Mutating a minibinder against a Planctomycetaceae protein

The target was a carboxypeptidase regulatory-like domain-containing protein from Planctomycetaceae.

Target sequence: MALIAGCGSVDSWTKSLPDTIEAGGYVTLNSVPVEGASVVFAPVDGKYAATGVTNSSGYFELKAFPSKSGAVPGNYKVGVMQTVQFDDSGKAFDPGEDSEHHDAATASVGWKNALPDRYKSPETSGLTASIPDGGTTEIKIELMP

Starting 63-residue binder: SSIVVNRYLLNIFPVKDKKGKLKYYALVFIRIKEGGKLDFDPELYQFDSEKKLKKFIKKLKNQ

This is the structural model for those sequences.
């Protein structure tokens, strides 16, 4: 096989990523949807993690690979955090600036996890989920204060 | 934990492998200033150790 730049001689030996399936669900805290929550699905027995971010309805879609949507079927432990920025009055606002680089006068403005800390690690959260071979959009991540 | 590095926000999820050794998932957001909202299509990175995670963070600081 000649290795020619620009040649369409892509061989069957090119490794491909595993197939993914549509997977998603909802995050609630005390039955209230959580917007802007980051979820990580850490595989129990598989190789590939998946992540998502919840929208205004608390819905997230999972993505395991940059180039395609979905996740690999299997069992997962789940971590969840919702990172929000607060001003001096304790009022949340859109994150728009690097708070670690603010001067001392803005030191009270920072980034906080708005969810109980136990949920941020798949190891401490107690949260699990299964993604069936046919996929699912009904994974329920129900958090309590 | 969450950290801000230049224009990036990193949500870091510690996890243990089967042998109990700490690993880290880092969900990296590139901020898009659309009313100050974060990018909702972040990239996931995995690190086998805190040392490798810290090296990655230093790399981001140089951008």
């Amino acid at each position: 096989m000649a290795l020619i730049a620009g040649c369409g001689s892509v061989d069957s030996w090119t490794k491909s990523l595993p197939d993914t399936i549509e997977a998603g669900g909802y995050v609630t805290l005390n039955s209230v949807p959580v917007e802007g929550a980051s979820v990580v699905f850490a595989p129990v027995d598989g190789k590939y993690a998946a992540t998502g971010v919840t929208n205004s309805s608390g819905y997230f879609e999972l993505k395991a690979f940059p180039s395609k949507s979905g996740a690999v079927p299997g069992n997962y432990k789940v971590g969840v955090m919702q990172t929000v920025q607060f001003d001096d009055s304790g009022k949340a606002f859109d994150p728009g600036e690097d708070s670690e680089h603010h001067d001392a006068a803005t030191a009270s403005v920072g980034w906080k996890n708005a969810l109980p800390d136990r949920y941020k690690s798949p190891e401490t959260s107690g949260l699990t989920a299964s993604i069936p071979d046919g996929g699912t959009t009904e994974i329920k991540i129900e958090l309590m204060p | 934990s969450s950290i801000v590095v230049n224009r990036y926000l990193l949500n870091i999820f510690p996890v243990k492998d089967k042998k109990g050794k700490l690993k880290y998932y880092a969900l990296v957001f590139i901020r898009i200033k659309e009313g100050g909202k974060l990018d909702f299509d972040p990239e996931l990175y995995q690190f086998d150790s805190e040392k490798k995670l810290k090296k990655f963070i230093k790399k981001l600081k140089n951008q």

No experiment stands behind these structures or binding outcomes; all are computed predictions.

Variant 1. N6Y/F13L changed a binder loop residue with no lasting contact and a second-strand phenylalanine that lay against target S38, V40, G79, V80 and M81. Following these mutations, the binder was predicted to bind much more weakly, and the starting design remained the running best. No reliable pose emerged. Leucine may cover this broad patch less well than a flat ring, though N6Y could also have contributed.

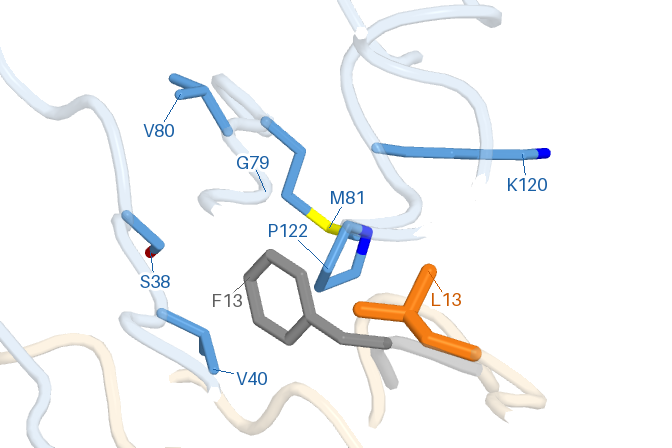
F13L overlaid on the earlier pose, with the old side chain gray, the new one orange, and target residues including V40, G79 and M81 blue. Dashes in these pictures mark polar contacts in a single prediction; some don't hold up in repeat predictions, and the text doesn't count them.

Variant 2. F40N/L44E replaced a binder loop residue that grazed target V53 and a fourth-strand leucine resting on target A49 and T51. Judged against the running best, the pair conferred greatly diminished predicted binding. The variant could not be placed confidently. Burying a carboxylate against small, uncharged side chains may have been costly.

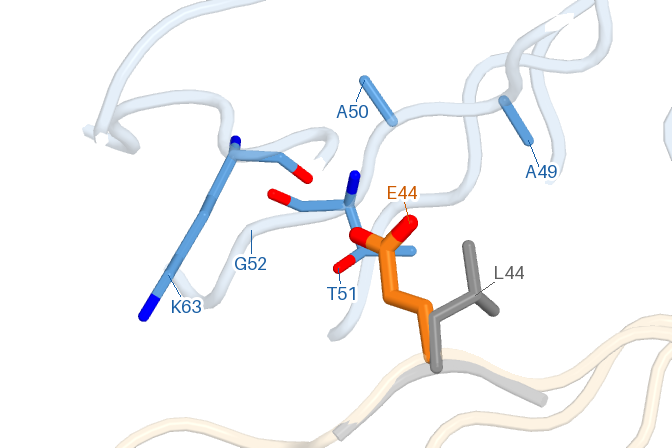
L44E overlaid on the earlier pose, near target A49, T51 and K63.

Variant 3. Y25R/L38F altered the binder's third-strand tyrosine, which covered target V40, A42 and A49, and a loop leucine touching target W111. Given these mutations, the variant was expected to roughly equal the running best, and it was not kept. It adopted a different pose, with R25 hydrogen bonding to target T83 and F38 meeting target P43, K47, Y48 and A49. The tie therefore said little about whether arginine suited the original site.

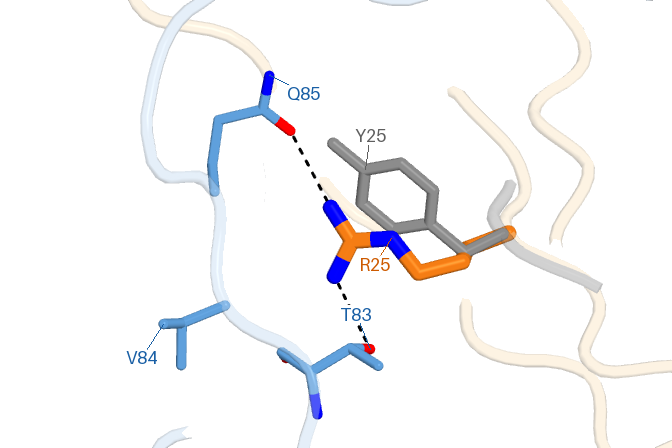
Y25R near target T83, V84 and Q85, with the old binder overlaid on the new pose.

Variant 4. K18Y/D39S changed binder loop residues: K18 skimmed target V44 and D45, while D39 had no regular partner. With the running best as the baseline, predicted affinity stayed about level, and neither mutation was retained. In a shifted pose, Y18 lay against target K47 and binder V15 reached target A42. Binder F13 lost target G79 and V80, and binder P14 lost its backbone bond to target S121, so gains and losses may have cancelled.

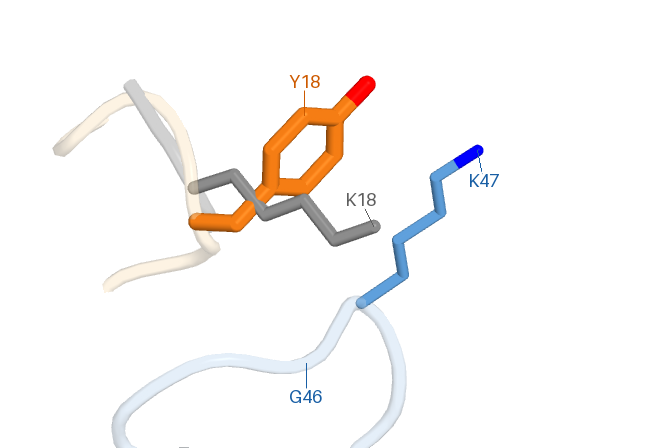
K18Y near target G46 and K47, with the old binder overlaid on the new pose.

Variant 5. N11L/V15K targeted the binder's second strand. N11 hydrogen bonded to target S38 and T83 and touched M81, while V15 sat against target P122 and E123. All told, the variant was predicted to bind far more weakly. It had no dependable pose. Leucine cannot make asparagine's side-chain hydrogen bonds, a plausible cost, and placing lysine near the target's glutamate evidently brought no rescue.

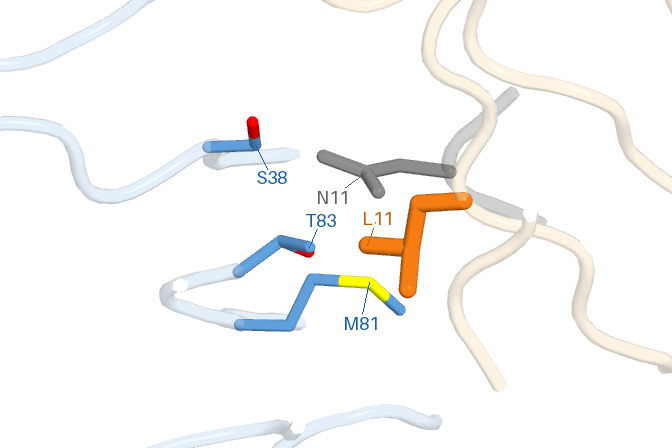
N11L overlaid on the earlier pose, beside target S38, M81 and T83.

Variant 6. V4S/V5M/F13Y/L44R changed binder V4, which touched target W111, its non-contacting neighbor V5, F13 on the target's V40/M81 patch, and L44 on target A49 and T51. The variant was expected to bind much less tightly than the running best. No pose was convincing. Each altered hydrophobic contact had become more polar, which may have hindered burial, but no single mutation could be blamed.

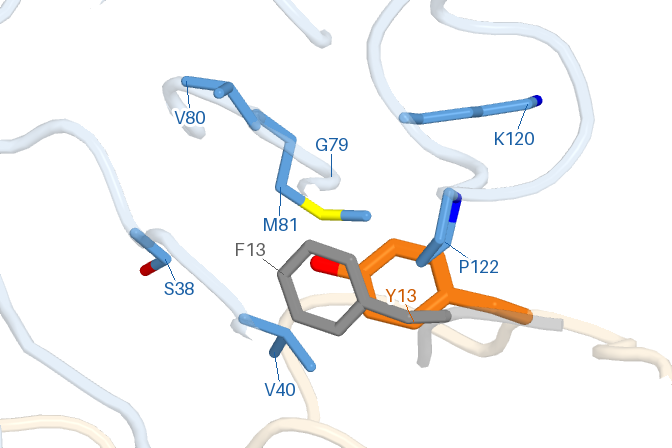
F13Y overlaid on the earlier pose, among target V40, G79, V80 and M81.

Variant 7. S2N/N11I replaced the binder's first-strand serine, hydrogen bonded to target T83, and the asparagine bonded to target S38 and T83. Following these mutations, modelled binding was weaker. The pose shifted: N2 only brushed target W111, and I11 kept just the contact with target M81. Binder V4 also left target W111. The lost hydrogen bonds may have helped hold this end of the sheet in place.

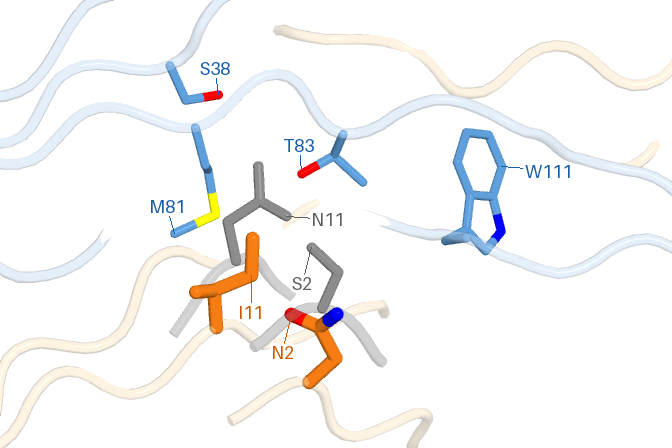
N11I and S2N with target S38, M81, T83 and W111.

Variant 8. V15T/F40K changed the binder valine against target P122 and E123 and the loop phenylalanine at the edge of target V53. Judged against the running best, the pair conferred greatly improved predicted binding and became the new running best. In an adjusted pose, T15 still touched target P122 and now hydrogen bonded to E123. K40 had no persistent contact, and binder L38 eased away from target W111. Threonine keeps valine's branched shape while adding a hydroxyl, which probably suited this partly polar site, though F40K may have contributed.

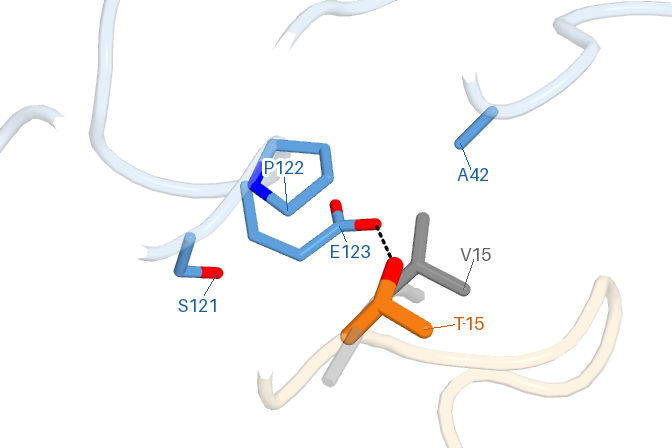
V15T beside target S121, P122 and E123.

Variant 9. T15V/K18E reverted the binder threonine bonded to target E123 and reversed the charge of the loop lysine bordering target V44 and D45. Given these mutations, the variant was expected to fall far short of the running best. The pose moved, V15 touched target A42 and P122 without the hydrogen bond, and E18 found no partner. This supported a role for the hydroxyl, although repulsion between E18 and target D45 was another possible cause.

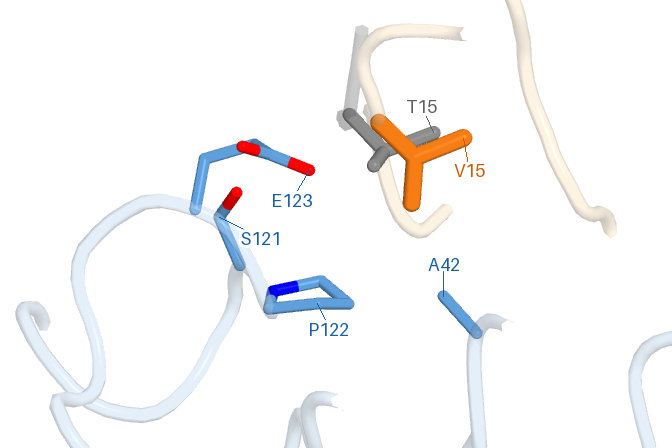
T15V beside target A42, P122 and E123.

Variant 10. N11D/E34K changed the binder asparagine bonded to target S38 and T83 and a loop glutamate with no settled contact. With the running best as the baseline, the pair raised predicted affinity, and both mutations were carried forward. The pose shifted, but D11 kept the same partners, including target M81, and K34 made no consistent contact. Aspartate is well suited to accepting hydrogen bonds from hydroxyls, yet the contacts did not explain the gain.

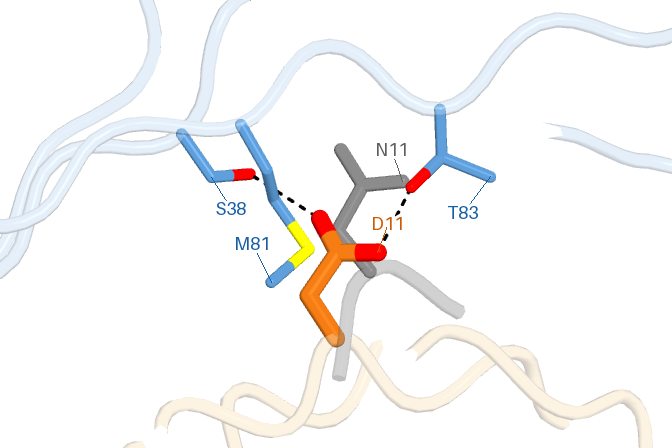
N11D with target S38, M81 and T83.

Variant 11. G35D/Y45F altered a binder loop glycine and a fourth-strand tyrosine, neither in sustained contact with the target. All told, the variant was computed to bind much more weakly. Its placement was uncertain. Aspartate might have restricted the loop or been repelled by the target's nearby D98 and E100.

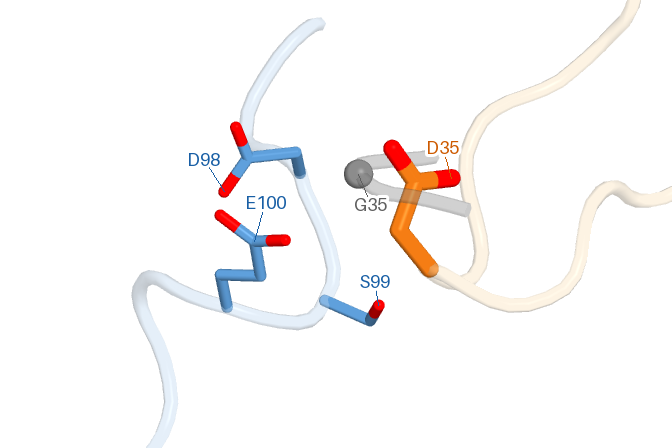
G35D overlaid on the earlier pose, near target D98, S99 and E100.

Variant 12. D11N/Y45F restored asparagine at the binder position facing target S38, M81 and T83 and again changed the non-contacting tyrosine. The variant was expected to bind about as well as the running best, which stayed in place. N11 preserved the hydrogen bonds, F45 remained off the interface, and binder L44 lost target A49. Position 11 apparently did not need a charge, and the tolerance of Y45F pointed to G35D as the likelier problem in variant 11.

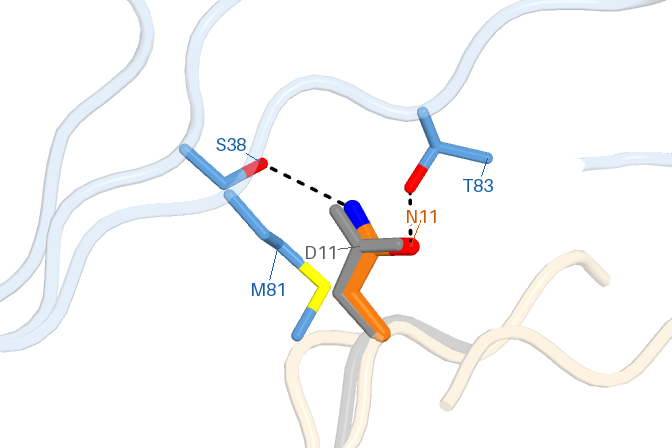
D11N with target S38, M81 and T83.

Variant 13. L27F/Q46V enlarged the binder's third-strand leucine on target T51 and replaced a fourth-strand glutamine that lightly touched target A49. Following these mutations, predicted binding was far weaker. F27 spread across target S38, T51 and V53, but V46 made no stable contact, binder Y25 lost target A42, and binder L44 lost target A49. The larger ring may have propped its neighbors away from the surface.

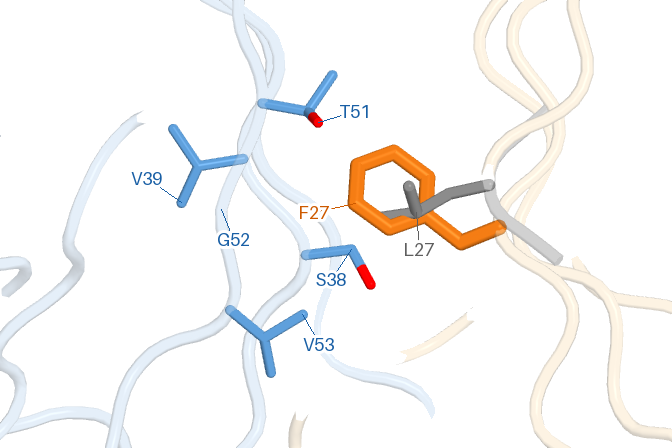
L27F against target S38, T51 and V53.

Variant 14. S2R/D11N/F13R/R31Q changed binder S2 and D11, both bonded to target T83, F13 on the target's V40/M81 patch, and loop residue R31, which grazed target W111. Judged against the running best, the set conferred sharply diminished predicted binding. No trustworthy pose was found. D11N had been tolerated before, and a charged arginine on the largely nonpolar patch was the leading suspect among the rest.

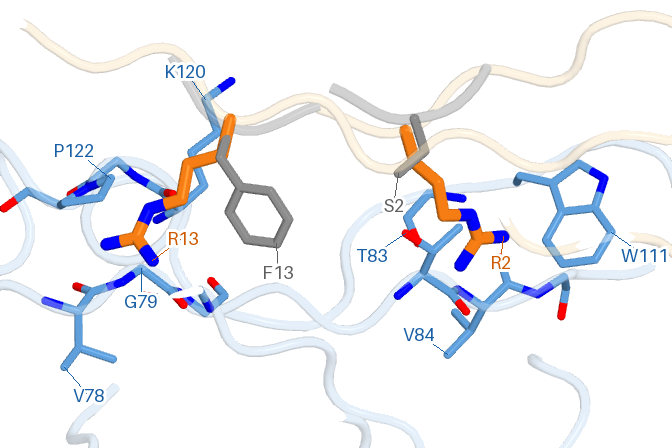
F13R and S2R overlaid on the earlier pose, with target V40, G79, T83 and W111.

Variant 15. D11N/K18D/F29L/D41Y altered binder D11 at target S38 and T83, K18 (now bonded to the backbone of target D45), third-strand F29 on target V53, and loop residue D41, salt bridged to target K63. Given these mutations, the variant was expected to fall well short of the running best. D18, L29 and Y41 all lacked steady partners, and N11 lost target T83. As the pose slid, binder F13 left target S38, G79 and V80 and reached P122. Losing several peripheral anchors probably unsettled the center.

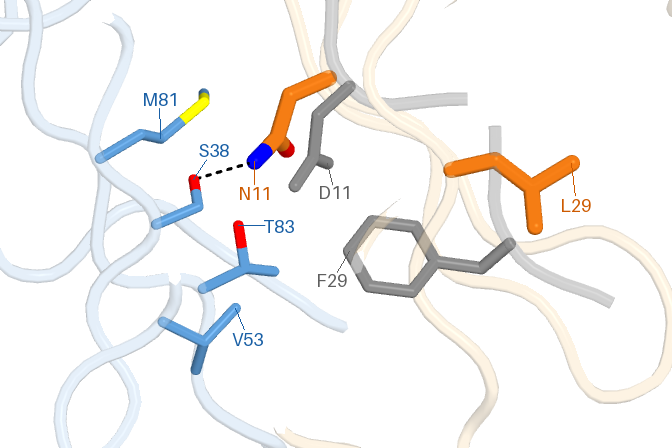
D11N and F29L with target S38, V53, M81 and T83.

Variant 16. D11I/G35K replaced the binder aspartate bonded to target S38 and T83 and the non-contacting loop glycine. With the running best as the baseline, the pair lowered predicted affinity. In a shifted pose, I11 touched target M81 and T83 without hydrogen bonding, and K35 reached target S99. Binder S2 and V4 lost target T83 and W111, respectively. As in variant 7, nonpolar contact at position 11 seemed a poor substitute for hydrogen bonds.

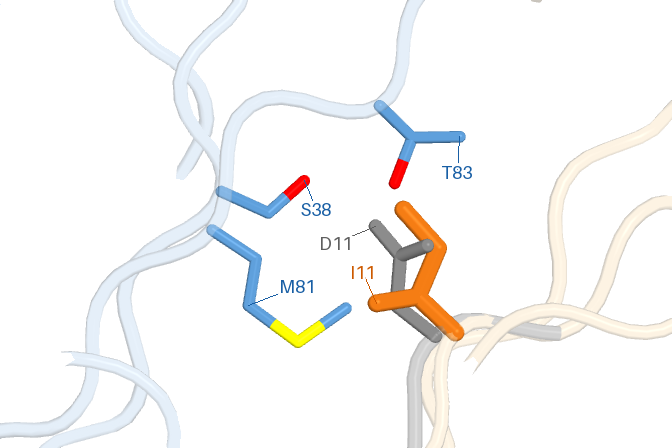
D11I with target S38, M81 and T83.

Variant 17. I30R/L38A/Y45F/K52E changed binder loop residues I30 and L38, strand residue Y45 and helix residue K52. Only L38 touched the target, faintly, at W111. All told, the variant was predicted to bind more strongly, and it became the running best. None of the new side chains held a contact, but binder K37 gained a hydrogen bond to the backbone of target G36. The benefit may have come indirectly from a resettled loop and could not be assigned to one mutation.

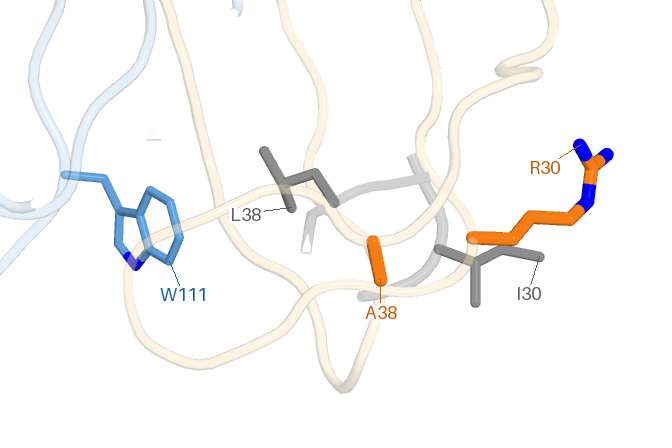
L38A and I30R with target W111.

Variant 18. F13L/K34Q/E43A/Q46R changed binder F13 on the target's V40/M81 patch, K34 (by now touching target H102), and fourth-strand E43 and Q46, which skimmed target P66 and A49, respectively. The variant was expected to bind far less tightly than the running best. It yielded no reliable pose. This echoed variant 1, again suggesting that leucine could not stand in for the ring.

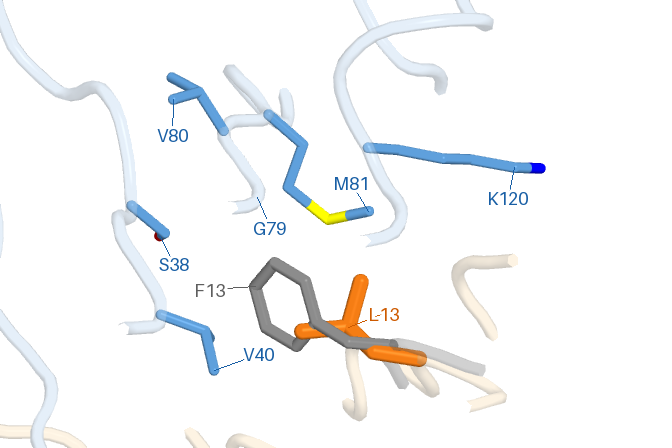
F13L with target S38, V40, G79, V80 and M81.

Variant 19. S2T/I12K changed the binder serine bonded to target T83 and a second-strand isoleucine in marginal contact with target M81. Following these mutations, the binder was predicted to bind much more weakly. The pose shifted, T2 bonded to target K120 instead, and K12 had no regular contact. Binder D11 formed a salt bridge with target K120 but lost S38 and M81, while binder V4 lost target W111. The new polar pairings apparently did not compensate for the displaced sheet.

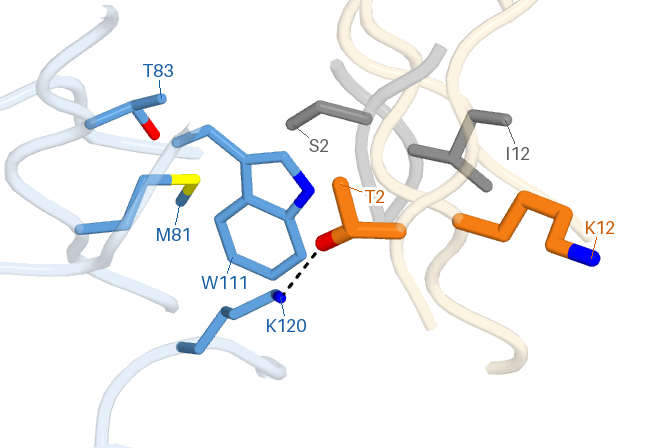
S2T and I12K with target M81, T83, W111 and K120.

The overall best was variant 17, carrying N11D/V15T/I30R/E34K/L38A/F40K/Y45F/K52E. It had a confidently modelled interface and was predicted to bind far more strongly than the starting design.

Final sequence: SSIVVNRYLLDIFPTKDKKGKLKYYALVFRRIKKGGKADKDPELFQFDSEKELKKFIKKLKNQ

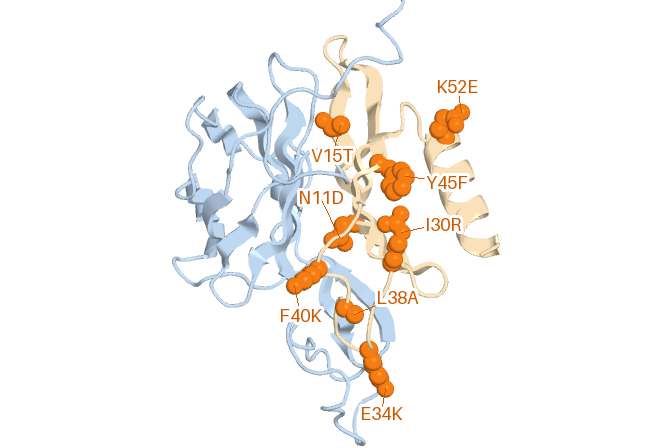
The final complex, with the target pale blue, the binder pale orange, and side chains that differ from the start as orange spheres.

For this target, the predictions favored an interface centered on the binder's second strand: phenylalanine at 13 over target S38, V40, G79, V80 and M81, aspartate or asparagine at 11 bonding to target S38 and T83, and threonine at 15 bonding to target E123. Around it, the best model retained binder S2 on target T83, hydrophobic V4 and L9 on target W111, and Y25, L27, F29 and L44 across target A42, A49, T51 and V53. Binder D41 paired with target K63.

The predictions disfavored variants that replaced F13, put a nonpolar residue at 11, enlarged L27, placed a charge at 44, or made binder position 18 or 35 acidic. Because mutations always came in combination, these position-level preferences remained inferences. Overall, the models favored preserving the close fit of the sheet and matching the target's polar groups with small hydrogen-bonding side chains.